# Minibinder design against a bacterial Stage 0 sporulation protein A homolog

Target sequence: MKIILLDDHKLFGSSIKLLLEEQDEIEFCDYVSTIDDLFKYLQIKNYDIALLDINLKSEKTGLDLIGEVLEIYPDINVVILTSYDLKNYKETAYKLGVKDFINKSVEIDDLIERLVRVNEGKNKIFNINDKPLLTDSEKIVLKELVKGSNKKDIANKLFISERTLYNHISNIYSKLGVNNAIEAFNKAMELGYIDPLM

Starting binder: SLEEAVKEFEEMLKTPLGKELLALAYEYSQKKDPAEKNFVYKKIMKILGRFYMKLLKKGFSFEDIEEVFKEFLEEISQ

Modelled complex:
């Protein structure tokens, strides 16, 4: 199989390229560190798998990147390789057509096995929960909280009372299993409710 | 922390794979031909890649892991 790897951590990306290319199943793995180079390579070569880190230091979000790649190259298998537990992003990215989500802490042999399964069309489907952890209203409140806006301004912006806002915050904290805004921010980033690069 | 990452890397160097890494580091320092050095360097990078994934699993940050590996690579490039 032919792989293109996008990751902005050059030591990680170059070492993973070399480990993948040891395998007979892998014809080659091209490594790029920028989205611009990703599209340059996709334009001139054919790949079976795009192995993408969605935690990129750029203006484009990981979800926007997935959508753009699959719109232009609908036959490529997109696989996410990331350092975060992105439950909310997993659901959305799967709906966009992502074939697998893999944590960078995976053993290299397990990574290879999962890539082989994706290339053969035998990948395990991510179990999408039909009931999201946070409601749409709670997601909006959480996003405003992590911006650092004061609660009075948030309530005014959302056209709700401060009492209603505090109820949303209380429910968010309960659902995330946290006790303060700092913990809520960290948990939301882990779960993919906010972009780690925002 | 960086100090904890250094300690963990030092423990990994005591494993069979870590001893292989140290042997490759010595071999790299002895080679003079750039093509031979590059061949050994690629073997070093593969082992560092396996260690990278293990250190991530133990919860170390990318910044700390990369600092440890950059320091190691600088020492062997002398």
């Amino acid at each position: 199989m032919k792989i293109i790897l996008l990751d902005d951590h050059k030591l990680f990306g170059s070492s993973i390229k070399l480990l993948l290319e040891e395998q007979d199943e892998i014809e080659f793995c091209d490594y790029v560190s920028t989205i611009d180079d990703l599209f340059k390579y996709l334009q001139i070569k054919n790949y079976d798998i795009a192995l993408l880190d969605i935690n990129l230091k750029s203006e484009k979000t990981g979800l926007d990147l997935i959508g753009e790649v699959l719109e232009i190259y609908p036959d490529i298998n997109v696989v996410i390789l990331t350092s975060y537990d992105l439950k909310n992003y997993k659901e959305t990215a799967y709906k966009l057509g992502v074939k697998d989500f893999i944590n960078k802490s995976v053993e290299i042999d397990d990574l290879i096995e999962r890539l082989v399964r994706v290339n053969e069309g035998k990948n395990k489907i991510f179990n999408i929960n039909d009931k999201p952890l946070l409601t749409d209203s709670e997601k909006i409140v959480l996003k405003e909280l992590v911006k650092g806006s004061n609660k009075k301004d948030i309530a005014n912006k959302l056209f709700i009372s401060e009492r209603t806002l505090y109820n949303h915050i209380s429910n968010i904290y309960s659902k995330l299993g946290v006790n303060n805004a700092i913990e809520a921010f960290n948990k939301a980033m882990e779960l993919g409710y906010i972009d780690p690069l925002m | 922390s960086l100090e904890e990452a250094v300690k963990e890397f030092e423990e990994m160097l005591k494993t069979p794979l870590g001893k292989e890494l140290l042997a490759l580091a010595y071999e790299y320092s002895q080679k003079k031909d750039p093509a031979e050095k590059n061949f050994v360097y690629k073997k070093i990078m593969k082992i560092l890649g396996r260690f990278y994934m293990k250190l991530l699993k133990k919860g170390f940050s990318f910044e700390d892991i990369e600092e440890v590996f950059k320091e190691f690579l600088e020492e062997i490039s002398q």

All structures and binding effects here are computed, and would need experiments to confirm them.

## 1. Mutant R50Y

The predicted affinity of R50Y comes out far behind that of the starting design, which remains the running best. In the binder's third helix, R50 rests against target L19, whereas tyrosine only grazes it. Elsewhere, binder M45 gains a backbone hydrogen bond to target S15 and binder L73 reaches target L11, while binder F62 loses target S83. A rigid ring probably cannot follow the leucine's surface as arginine's flexible chain does.

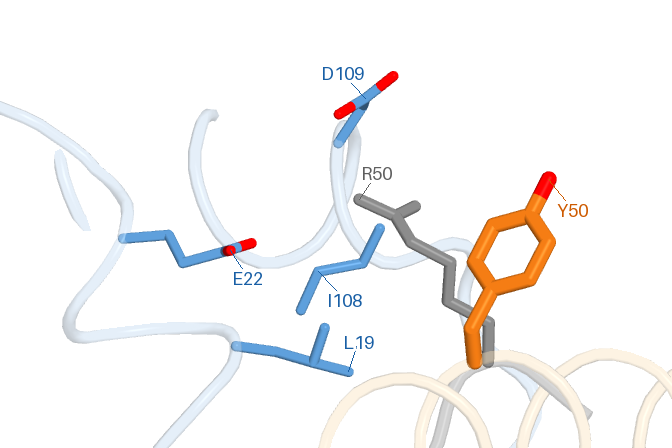
R50Y beside target L19, E22, I108 and D109, with the old side chain gray, the new one orange and target residues blue. Each close-up shows one of several predicted models, with close polar atoms joined by dashes; the text goes by what most predictions agree on, which may be fewer bonds.

## 2. Mutant K46Q

Binding after K46Q is predicted to be weaker. K46, also in helix 3, lies across target L18, L19 and E22 and forms a salt bridge with E22. Glutamine keeps the packing and adds a hydrogen bond to the L18 backbone, but has no charge to pair with E22. Binder M45 picks up target S15, and binder M53 loses target V106. The new hydrogen bond seems a poor trade for the salt bridge.

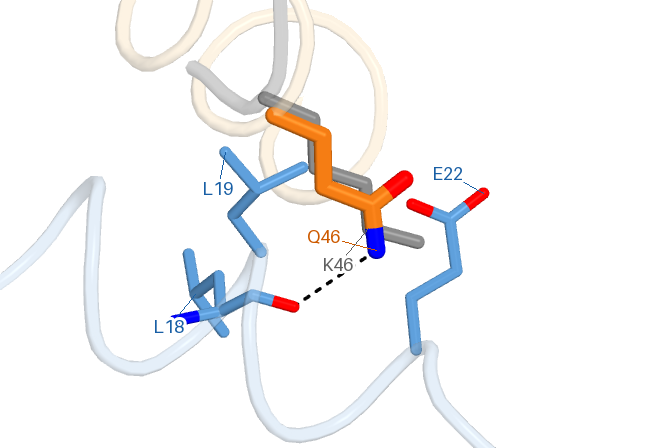
K46Q with target L18, L19 and E22.

## 3. Mutant M53V

Introducing M53V sharply lowers the binder's predicted affinity. From helix 3, methionine reaches a hydrophobic patch made of target I16, V106 and I108. With valine, the model cannot place the binder reliably. Valine is nonpolar too, but it is probably too short for this patch, and its branching is less favorable in a helix.

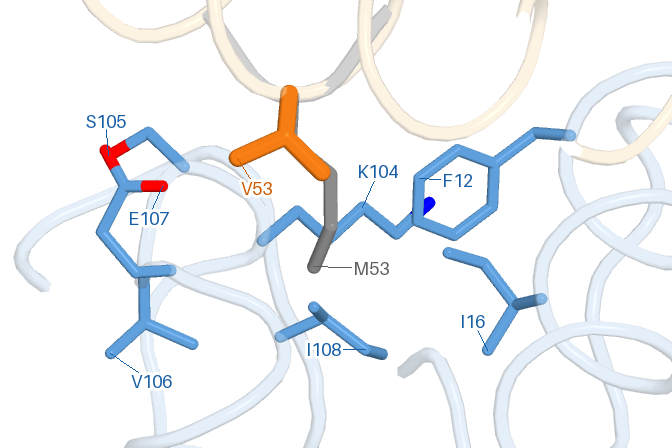
M53V with target F12, I16 and K104 through I108.

## 4. Mutant K46D

Relative to the running best, K46D greatly weakens the modelled association. No dependable complex emerges. Aspartate lacks the long chain that lysine lays over target L18 and L19, and would bring a negative charge near target E22. Since neutral glutamine costs less, this position appears to favor both length and positive charge.

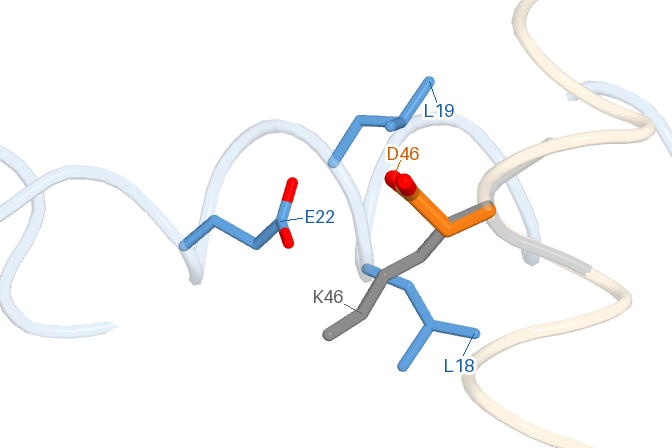
K46D laid onto the earlier design's pose, with target L18, L19 and E22.

## 5. Mutant K54G

For K54G, the computed outcome is essentially flat, and the replacement is not kept. Neither lysine nor glycine at this helix 3 position touches the target consistently, though binder L56 loses its contact with target S105. The lysine side chain seems to contribute little to the interface.

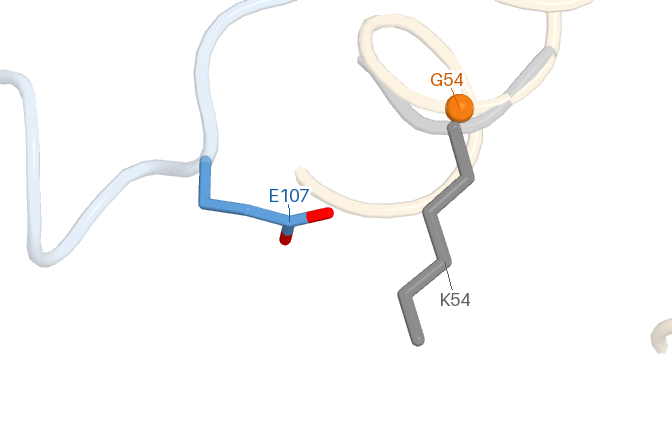
K54G with target E107.

## 6. Mutant E66T

The predicted affinity of E66T falls far behind the running best. E66, in the binder's fourth helix, sits against target L11, and the threonine mutant has no well-defined binding arrangement. Threonine is shorter, uncharged and less suited to a helix. Any of these could matter, as one contact with a leucine hardly explains so large a loss.

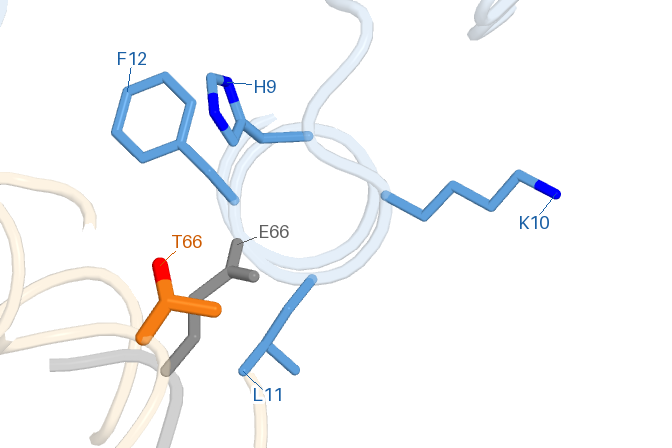
E66T with target H9, K10, L11 and F12.

## 7. Mutant E66K

Binding after E66K is expected to be much weaker. Lysine has enough length to reach target L11 as glutamate does, yet the binder's placement becomes uncertain. Reach alone therefore seems insufficient. The reversed charge may be unwelcome near target H9 and K10.

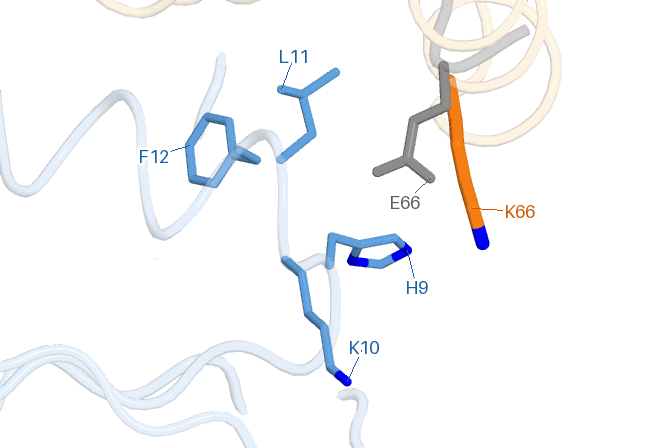
E66K with target H9, K10, L11 and F12.

## 8. Mutant M53F

Introducing M53F lowers the predicted affinity. Phenylalanine retains methionine's contacts with target I16, V106 and I108 and adds F12, K104 and L111. Binder M45 gains a backbone hydrogen bond to target S15, binder L73 meets target L11, and binder F62 leaves target S83. Touching more residues does not guarantee a better fit: the ring may fill the patch better than valine, but nudge the helices out of their preferred seating.

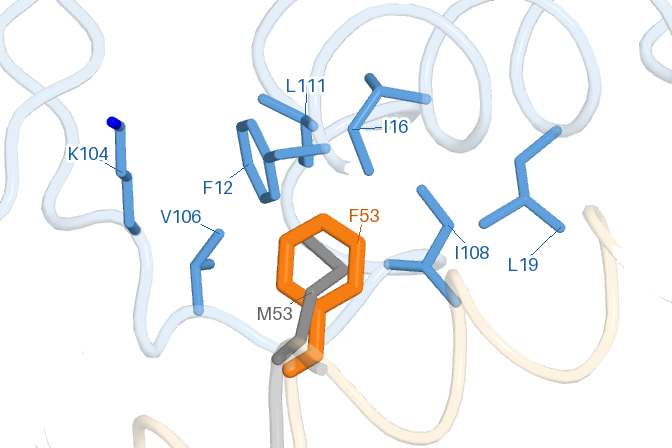
M53F with target F12, I16, L19, K104, V106, I108 and L111.

## 9. Mutant E66Y

Against the running best, E66Y severely weakens the predicted association. An aromatic ring could in principle cover target L11 more broadly than glutamate, but the model finds no convincing complex. Like threonine and lysine, tyrosine lacks the carboxylate, which suggests that this group matters more than nonpolar surface.

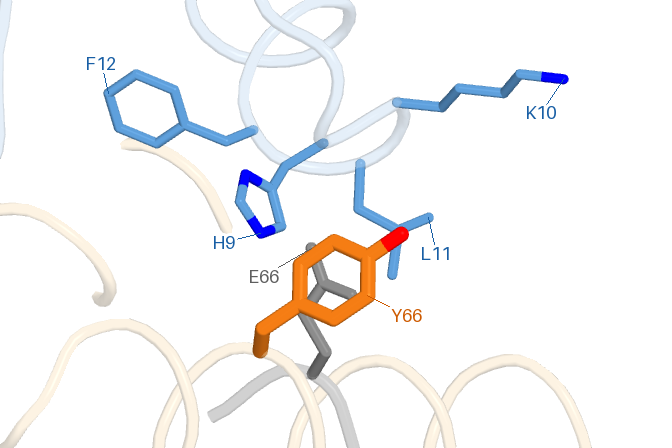
E66Y with target H9, K10, L11 and F12.

## 10. Mutant R50F

The computed outcome of R50F is strongly negative for binding. Arginine's contact with target L19 gives way to a complex that cannot be modelled with confidence. Phenylalanine fails without tyrosine's hydroxyl, so ring shape or lost charge is the likelier shared problem. The acidic target residues E22 and D109 lie nearby, although R50 shows no salt bridge to either.

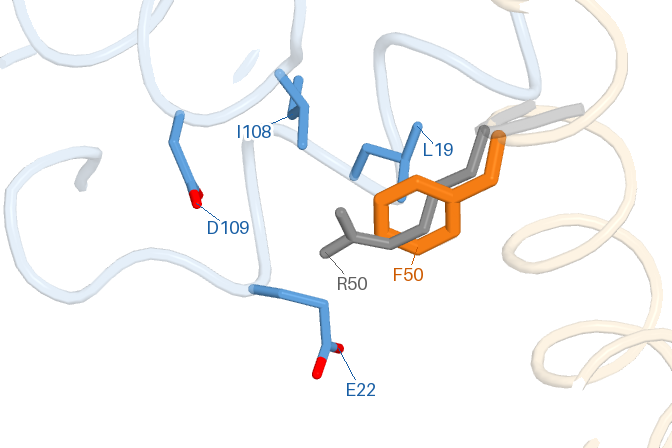
R50F with target L19, E22, I108 and D109.

## 11. Mutant R50D

R50D trails the running best by a wide margin in predicted affinity. The binder again has no reliable position. Aspartate is probably too short to lean on target L19, and is negative in an acidic neighborhood. Every replacement tried here removes both a flexible chain and a positive charge, so the two effects cannot be separated.

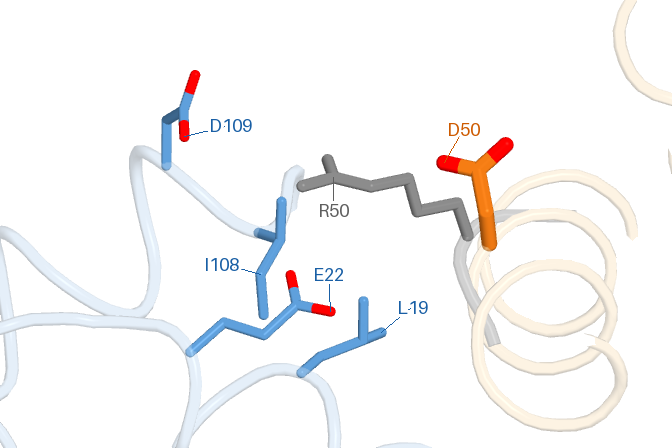
R50D with target L19, E22, I108 and D109.

## 12. Mutant M53G

Modelled binding after M53G is far weaker, with no trustworthy docking arrangement. Glycine offers no side chain to target I16, V106 and I108, and may loosen the helix. Because glycine is tolerated next door at binder position 54, the missing hydrophobic anchor is the more plausible cause.

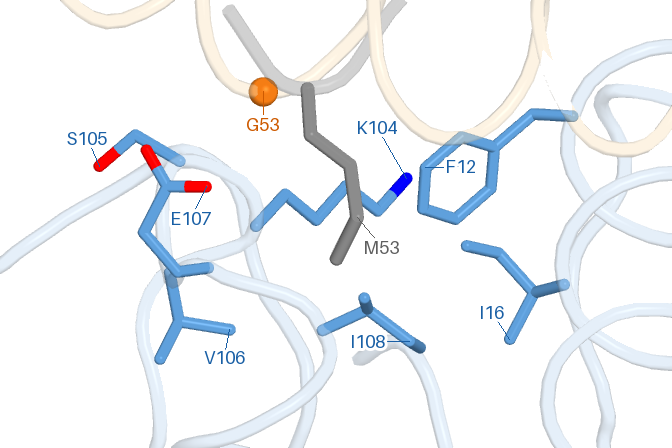
M53G with target F12, I16 and K104 through I108.

## 13. Mutant E66R

Introducing E66R cuts the predicted affinity steeply. Arginine could lie along target L11 and donate hydrogen bonds, yet no settled complex results. Small, aromatic and basic replacements all fare badly, consistent with a need for an acidic hydrogen-bond acceptor here.

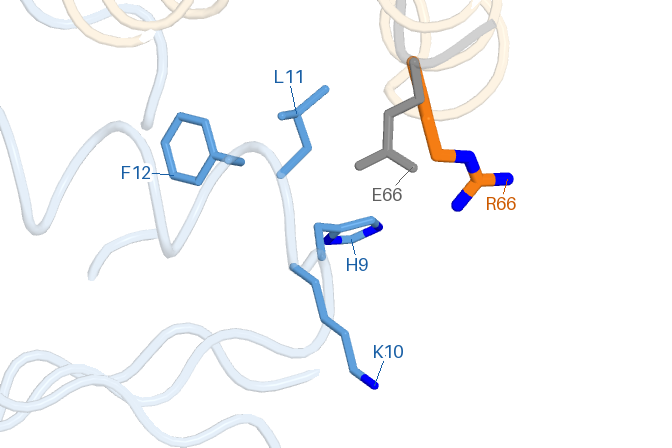
E66R with target H9, K10, L11 and F12.

## 14. Mutant K70E

K70E strengthens the predicted association and is carried forward as the new running best. One turn along helix 4 from E66, lysine and glutamate both rest on target L11, so the contacts do not explain the gain. Negative charge may simply suit this side of the target, near K10.

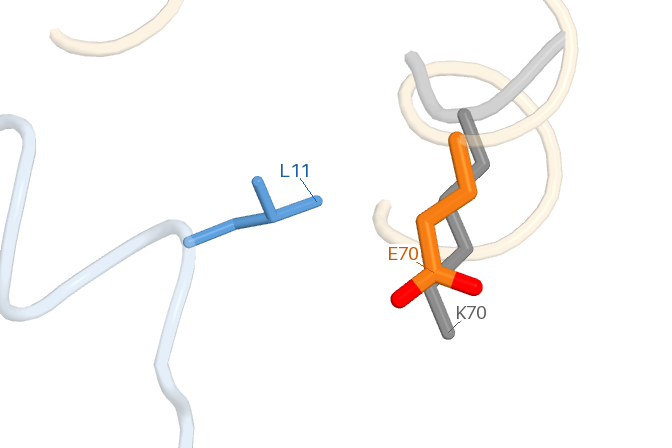
K70E with target L11.

## 15. Mutant F62D

Computed against the running best, which now includes K70E, F62D is strongly positive for binding and is kept. F62, in helix 4, leans on target H9, S83 and K104. Aspartate still touches H9, but now hydrogen-bonds to H9 and S83 and forms a salt bridge with K104. These polar residues appear better served by a carboxylate than by a nonpolar ring.

Other binder residues also change partners. E63 gains a hydrogen bond to target H9, E66 gains one to the backbone of target L11, and M45 meets target S15, while E70 loses L11. The smaller side chain may let helix 4 settle closer to the H9 loop.

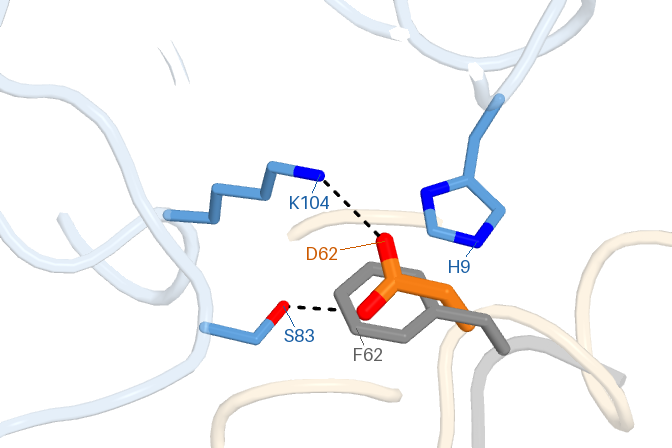
F62D with target H9, S83 and K104.

## Final design and what the target wants

The best design overall combines K70E and F62D. It is predicted to bind far more strongly than the start, with a confidently modelled interface.

Final binder: SLEEAVKEFEEMLKTPLGKELLALAYEYSQKKDPAEKNFVYKKIMKILGRFYMKLLKKGFSDEDIEEVFEEFLEEISQ

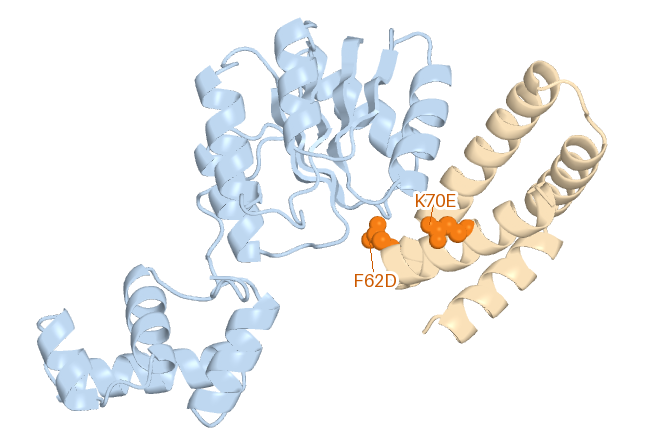
The final complex, with the target pale blue, the binder pale orange and the changed side chains as orange spheres.

On binder helix 3, the predictions favor long, flexible side chains: lysine at 46 to cover target L18 and L19 and pair with E22, arginine at 50 against L19, and methionine at 53 in the I16, V106 and I108 patch. They disfavor losing the positive charge at 46 or 50, rings at 50, and either small residues or phenylalanine at 53. Position 54 tolerates losing its side chain.

On helix 4, the predictions favor acids. Aspartate at 62 engages target H9, S83 and K104, and glutamate at 66 hydrogen-bonds to the backbone of target L11 and F12 in the final model. Threonine, tyrosine, lysine and arginine are all disfavored at 66. Glutamate is preferred to lysine at 70, although it makes no steady contact in the final complex.

The remaining contacts come from positions that were never varied: binder K42 and M45 around target L18, Y52 and L73 around L11, L56 and K57 around S105, and E63 at H9. Overall, the modelled target prefers flexible nonpolar chains over its hydrophobic face, positive charge near E22, and carboxylates around H9 and K104.